Mutational analysis of an antibody Fv against a halobacterial output domain

The surface covered by the antibody Fv in this study lay on a halobacterial output domain-containing protein and comprised two helical stretches, a neighbouring strand and the loop near the N-terminus. It was rich in acidic side chains, with aliphatic and aromatic residues among them. Every structure and binding outcome described here was predicted computationally rather than measured.

The target sequence was: MTPDLADDLCWHIVSTVADERGVEPERIEDRLYDVIDVESLAHLVDQASESESIDLSVSFRMAGCFVTVTGEETVRATAPS

The starting Fv was: VH: DVQLKQSGPGLVQPSQSLSITCTVSGFSLTDFNIHWVRQSPGKGLEWLGVIWFNGEKYYNAAFISRLTISKDNSKSQVFFKMNSLQANDTGIYYCGRQQLGRRLKYWGQGTSVTVSS VL: DIQMTQTTSSLSASLGDRVTISCRASQDVGNFLNWYQQKPDGTVKLLIYYANRLASGVPSRFSGSGSGTDYSLTISNLEQEDIATYFCQQQSLDSATFGGGTKLEIK

This is the structural model for those sequences.
Amino acid sequence: MTPDLADDLCWHIVSTVADERGVEPERIEDRLYDVIDVESLAHLVDQASESESIDLSVSFRMAGCFVTVTGEETVRATAPS
Amino acid sequence: DVQLKQSGPGLVQPSQSLSITCTVSGFSLTDFNIHWVRQSPGKGLEWLGVIWFNGEKYYNAAFISRLTISKDNSKSQVFFKMNSLQANDTGIYYCGRQQLGRRLKYWGQGTSVTVSS
Amino acid sequence: DIQMTQTTSSLSASLGDRVTISCRASQDVGNFLNWYQQKPDGTVKLLIYYANRLASGVPSRFSGSGSGTDYSLTISNLEQEDIATYFCQQQSLDSATFGGGTKLEIK
Repeated sequence: MTPDLADDLCWHIVSTVADERGVEPERIEDRLYDVIDVESLAHLVDQASESESIDLSVSFRMAGCFVTVTGEETVRATAPS
Repeated sequence: DVQLKQSGPGLVQPSQSLSITCTVSGFSLTDFNIHWVRQSPGKGLEWLGVIWFNGEKYYNAAFISRLTISKDNSKSQVFFKMNSLQANDTGIYYCGRQQLGRRLKYWGQGTSVTVSS
Repeated sequence: DIQMTQTTSSLSASLGDRVTISCRASQDVGNFLNWYQQKPDGTVKLLIYYANRLASGVPSRFSGSGSGTDYSLTISNLEQEDIATYFCQQQSLDSATFGGGTKLEIK
């Protein structure tokens, strides 16, 4: 249980979604914790970033965006046009 | 492969400015925070500041009046500028990439800086 | 500001020894505590992050422990290449602080 890792990842995701939507992060009303187990995601991403044996990609929807998080710690968000 | 390559001067006159460029490859500056750390002779490591993936910046309070960190995402470059150097600013200056979990796994090779007294 | 204290500035040990290096924070750092190795040539390498997680490529003879304000790095079965200075570091969202370092020498 490492909520601090989850908080860091959550901020990265929310910031990326906000940038794609053209708004400030504070304007994103959807809570990531309601969409996905962020603690589990953060642990998987951390493990993948330290292991060449793991190829991780996780996708979900949040705030009208399709979000992808990778084991290389990249975050992408795409809004429907 | 993740790499951080540093350039910049080795010898600086007192009161002059130090400029170092950290050129990154193998990743995008839009995904990672880049930190600056130095080591003075006879001292340990000292954190100087960070520029976040989104461009937000934070500085060590002792340096905030004379330190500027900036970046150009399209050129994969992070810029470090520190003004008003004095002899006690002599040391090795490093850039480092932050990973999830607040750690600096990848480091530049270091820039040795000498401020003549 | 958080202060990081390594009370032992220099340590000598024999090959094969088990050594422990201590680090104390002035306040609880939430396990955001890292250990770095700096070789004599200036090269810096991450060993341990989040108090007890081993970074990839680091030998398993290195381990980290502690919580709150008190943390330790342990090197079991000391080897010649372990001659280095070891730094603890806390990292928050907007700052970081290194300890003063512990220089390890093989006698």

Residues were numbered sequentially along each chain, not by an antibody scheme. Binder residues are labelled heavy or light. Each mutant was built on, and compared with, the best design so far, termed the template.

The heavy F32V mutant was predicted to bind far worse than the starting template. In CDR-H1, the phenylalanine had rested against target E73, whereas the valine mutant could not be placed reliably on the target. The short, branched side chain may have been unable to replace the broad face of the ring.

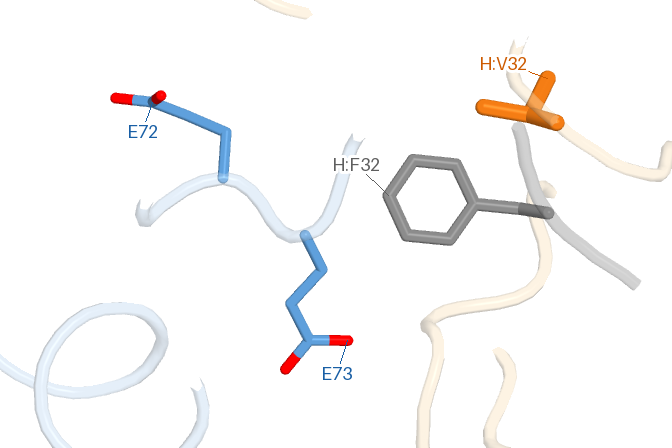
Heavy F32V near target E72 and E73, with the old side chain in gray, the new one in orange and target residues in blue. In every panel, a dashed line is a polar contact in that particular model; a bond that most other predictions lack is treated as absent in the text.

Heavy F53D was expected to be a much weaker binder. This CDR-H2 ring had covered target H12 and S15, but the aspartate only grazed H12. Heavy R103 gained a salt bridge to target E73, while heavy L100 and R102 lost packing against target A42 and D8, respectively. Exchanging an aromatic surface for a negative charge probably suited this acidic target poorly.

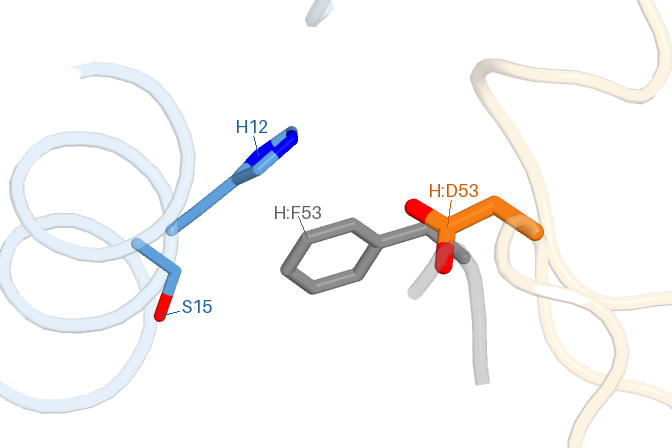
Heavy F53D beside target H12 and S15.

The combination heavy G101V + light Y49I + light R53N + light L93Y was predicted to be severely damaging. Light Y49, a framework residue, had hydrogen-bonded to target D46 and packed against D46 and E50, and light R53 had formed a salt bridge with target D46. The other two positions had made only glancing contact. No dependable complex emerged, and although removing partners of target D46 was a plausible cause, no mutation could be blamed individually.

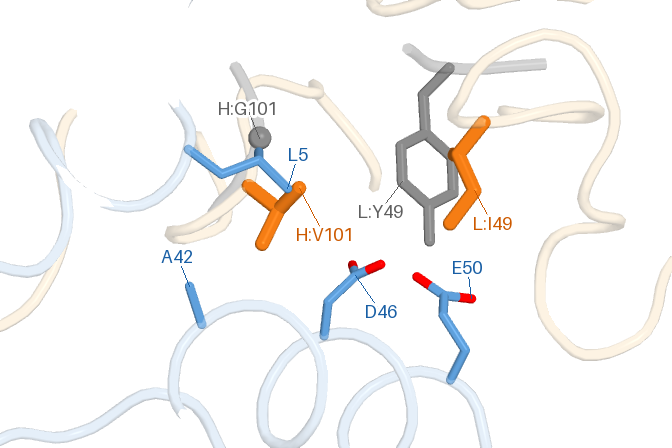
Heavy G101V and light Y49I with target L5, A42, D46 and E50.

Heavy Q99T underperformed the template in silico. The CDR-H3 glutamine had both packed against target E73 and hydrogen-bonded to it. Threonine kept only the packing, presumably because its hydroxyl could not reach as far as the amide.

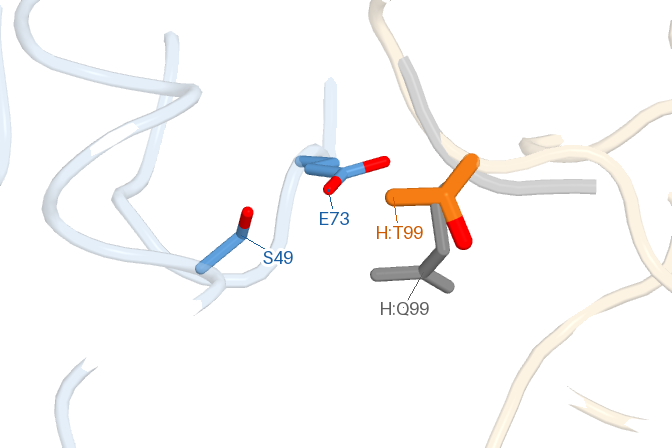
Heavy Q99T beside target S49 and E73.

For heavy L100K + heavy G101W + light F32R + light A55D, far worse binding was predicted. Heavy L100 had nestled among target L5, L9, A42, V45 and D46, and light F32 had lain against target D4, while heavy G101 and light A55 had scarcely met the target. The mutant's binding mode was too uncertain to interpret, although a charge introduced at the largely hydrophobic site between the helices may have contributed.

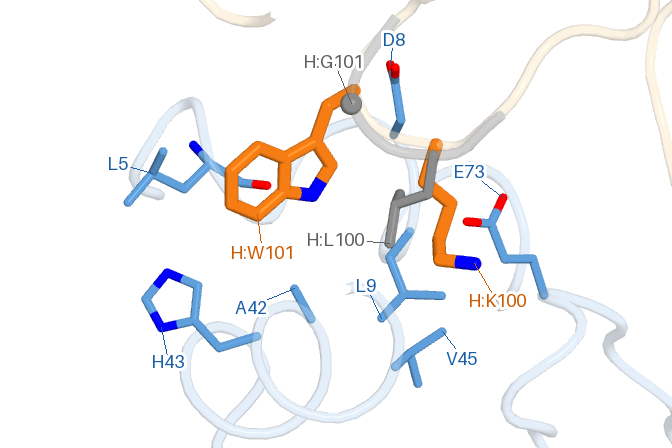
Heavy L100K and G101W among target L5, D8, L9, A42, H43, V45 and E73.

Heavy L100K alone was expected to be a weaker binder. The lysine retained the backbone hydrogen bond to target E73 but left the hydrophobic site, lying instead against target D8, H12 and E73 and hydrogen-bonding to H12. Heavy D31 and G101 gained contacts, and heavy Q99 lost its hydrogen bond to target E73. The new interactions apparently did not repay the loss of leucine's packing. The penalty was smaller than in the preceding mutant, suggesting that the accompanying mutations had added harm there.

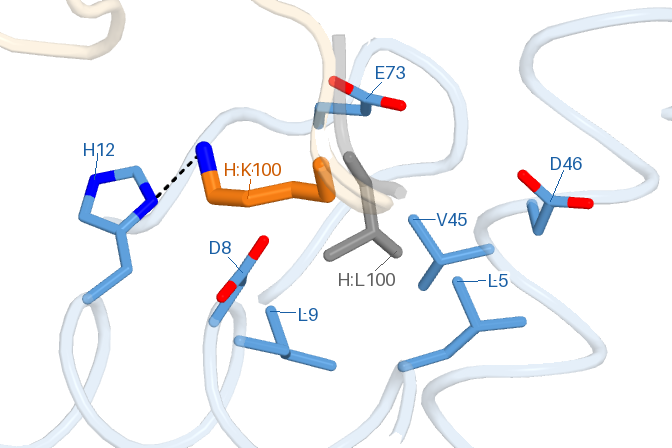
Heavy L100K with target L5, D8, L9, H12, V45, D46 and E73.

Heavy L100F was predicted to be damaging. Phenylalanine preserved the leucine's contacts and added packing against target E73, so the contacts did not explain the result. One possibility was that a rigid, flat ring fitted the site less comfortably than a smaller aliphatic side chain.

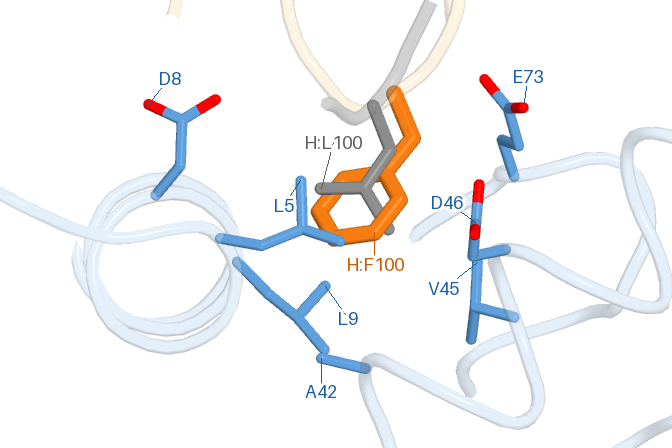
Heavy L100F among target L5, D8, L9, A42, V45, D46 and E73.

Light L93R outperformed the template in silico. Where the CDR-L3 leucine had merely brushed target D8, arginine formed a salt bridge with it and packed against target W11. A long, cationic side chain seemed well matched to a carboxylate and an indole on the same helical face. This mutant became the template.

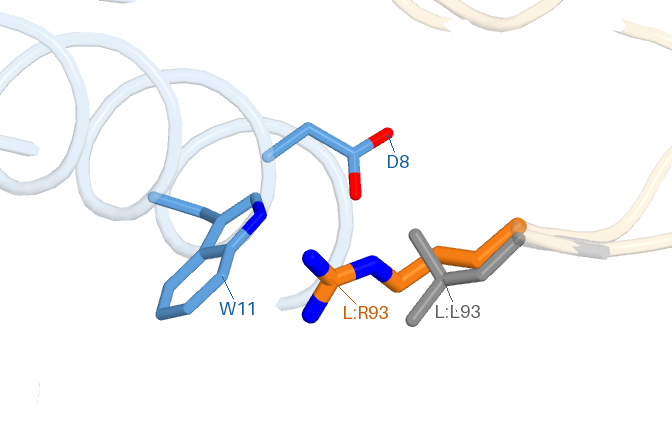
Light L93R beside target D8 and W11.

On this background, heavy F32Y was predicted to bind worse. Tyrosine exchanged the packing against target E73 for a hydrogen bond to the backbone of target E72, while light F32 gained contact with target P3. Together with the valine result, this suggested that the position favored phenylalanine's particular fit against target E73.

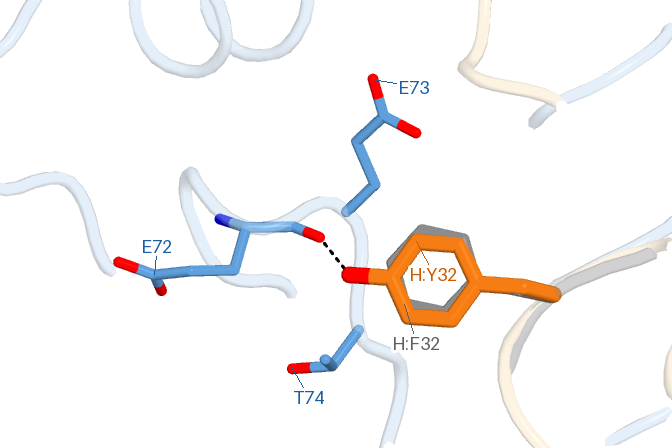
Heavy F32Y near target E72, E73 and T74.

The set heavy W52H + heavy Q99N + light N31K + light Q91M was predicted to be advantageous. Heavy N99 kept both the packing and the hydrogen bond with target E73, consistent with an amide serving where threonine had not. Heavy H52 gave up the tryptophan's contact with target W11, which heavy F53 now reached, and heavy D31 gained packing and a hydrogen bond with target H12. Neither light position touched the target consistently before or after. The benefit could not be assigned to one mutation, and all four were carried into the new template.

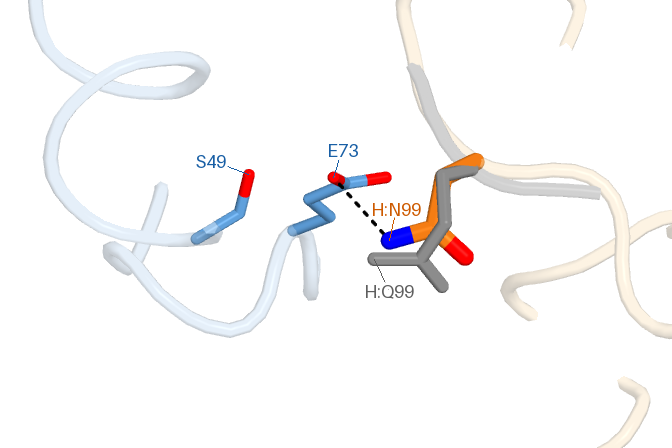
Heavy Q99N beside target S49 and E73.

Heavy I34V + heavy E56G + light K31N + light N52D underperformed in silico. None of these positions engaged the target steadily in either form. Heavy D31 nevertheless lost its interactions with target H12, while heavy L100 gained packing against target D8 and E73. The effect was therefore probably indirect, perhaps arising from loop conformation or charge.

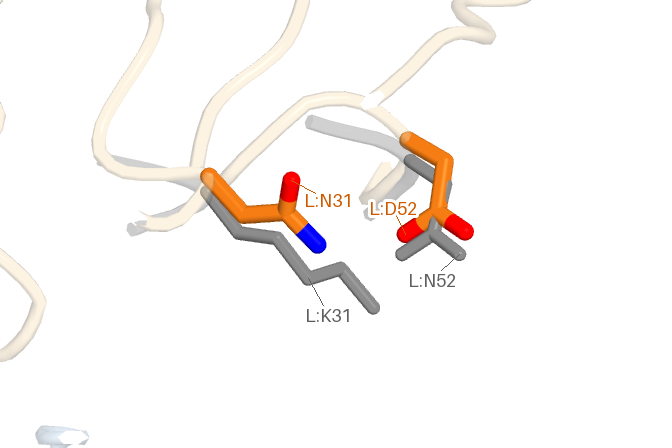
Light K31N and N52D, with no target residue near enough to be drawn.

Light S92Y was expected to yield a weaker binder. The serine had made no persistent contact, whereas tyrosine reached target P3 in the N-terminal loop, and heavy L100 added packing against target E73. These gains offered no explanation for the decline.

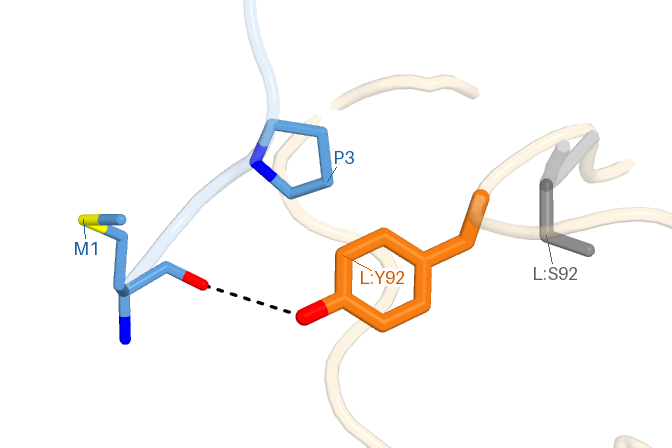
Light S92Y near target M1 and P3.

Heavy G101P + heavy R102F + light G30S + light R93H was predicted to bind far worse. Heavy F102 lay against target D7 and D8 and bonded to D8 through its backbone, but the arginine's salt bridge was gone. Heavy P101, light S30 and light H93 made firmer contact than their predecessors with target L5, P3 and W11, respectively; light R93 had only skimmed W11 in this template. Heavy H52 and Q98 also gained contacts, while heavy D31 lost those with target H12 and V75. Lost charge pairing may have outweighed the added packing, although no mutation was isolated.

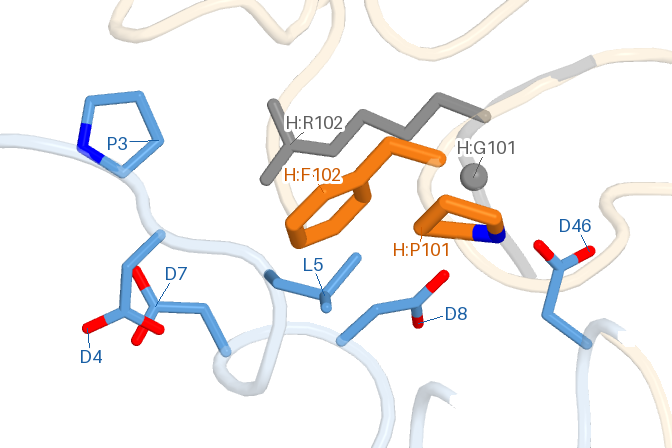
Heavy R102F and G101P with target P3, D4, L5, D7, D8 and D46.

Heavy D31N was predicted to be tolerated, leaving binding essentially unchanged. Asparagine maintained the packing against target H12 and T74 and the hydrogen bonds to target H12 and the V75 backbone. Only the salt bridge to target R76 disappeared, implying that the charge contributed little here. The mutation was not carried forward.

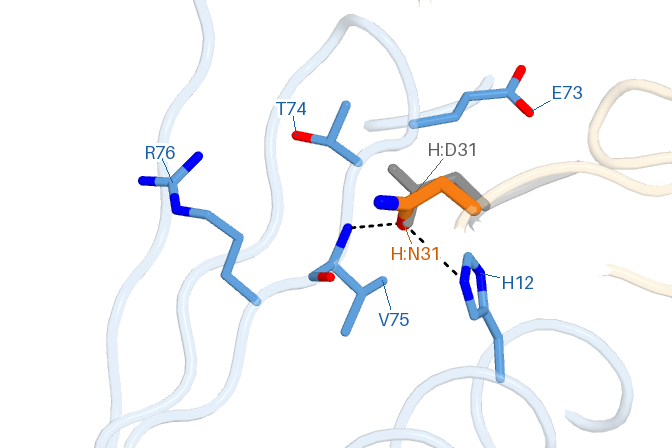
Heavy D31N with target H12, E73, T74, V75 and R76.

Heavy F32Y + heavy G101I + heavy R102P + light R93I underperformed greatly in silico. Heavy Y32 again traded packing against target E73 for a bond to the E72 backbone, heavy P102 lost the arginine's hold on target D8, and heavy D31 disengaged from target H12 and V75. New contacts, including heavy I101 with target L5 and D46 and light I93 with target D8, apparently did not compensate. The tyrosine had been unfavorable alone, and removing heavy R102 plausibly deepened the loss.

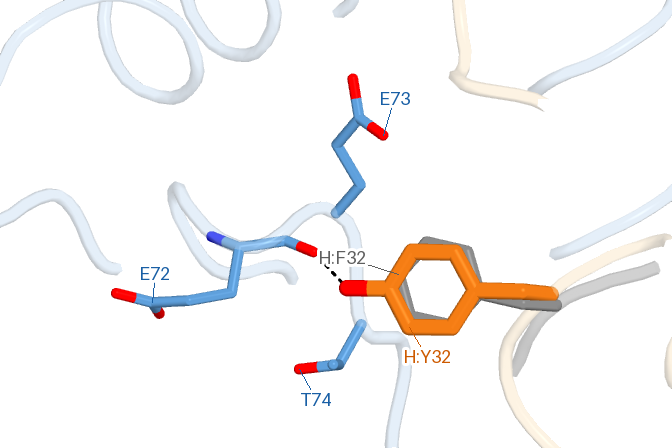
Heavy F32Y beside target E72, E73 and T74.

The best design overall thus carried heavy W52H + heavy Q99N + light N31K + light Q91M + light L93R, and was predicted to bind far better than the starting Fv, with a confidently modelled interface.

Its sequence was: VH: DVQLKQSGPGLVQPSQSLSITCTVSGFSLTDFNIHWVRQSPGKGLEWLGVIHFNGEKYYNAAFISRLTISKDNSKSQVFFKMNSLQANDTGIYYCGRQNLGRRLKYWGQGTSVTVSS VL: DIQMTQTTSSLSASLGDRVTISCRASQDVGKFLNWYQQKPDGTVKLLIYYANRLASGVPSRFSGSGSGTDYSLTISNLEQEDIATYFCQQMSRDSATFGGGTKLEIK

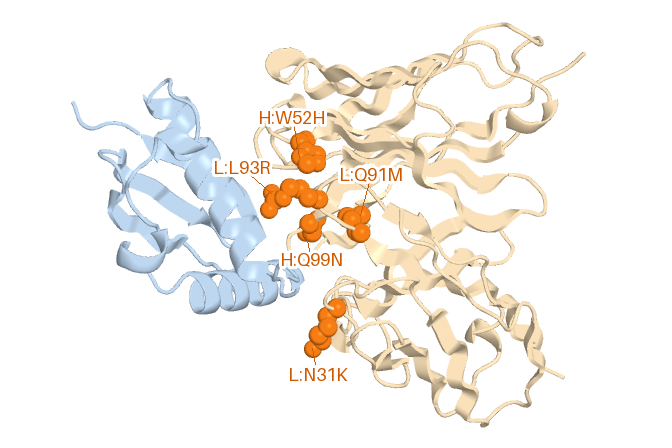
The final complex, with the target in pale blue, the binder in pale orange and side chains that differ from the start as orange spheres.

Taken together, the predictions favored a hydrophobic centre bordered by partners for the target's acidic residues. Leucine was preferred at heavy 100, between the helices, and phenylalanine at heavy 32 and 53, against target E73 and the W11, H12 and S15 patch, respectively. An amide at heavy 99 supplied a hydrogen bond to target E73, while either aspartate or asparagine served at heavy 31. Around these, heavy R102 paired with target D8, and heavy R103 and K105 with light Y49, R53 and S56 engaged target D46 and E50, although none of these binder residues was mutated alone. Arginine was favored over leucine at light 93, even though its salt bridge did not persist in the final model. The predictions disfavored lysine or a ring in place of the central leucine, the tested replacements of those two phenylalanines, and combinations that removed partners of target D8 or D46. Additional contact alone was no assurance of stronger predicted binding.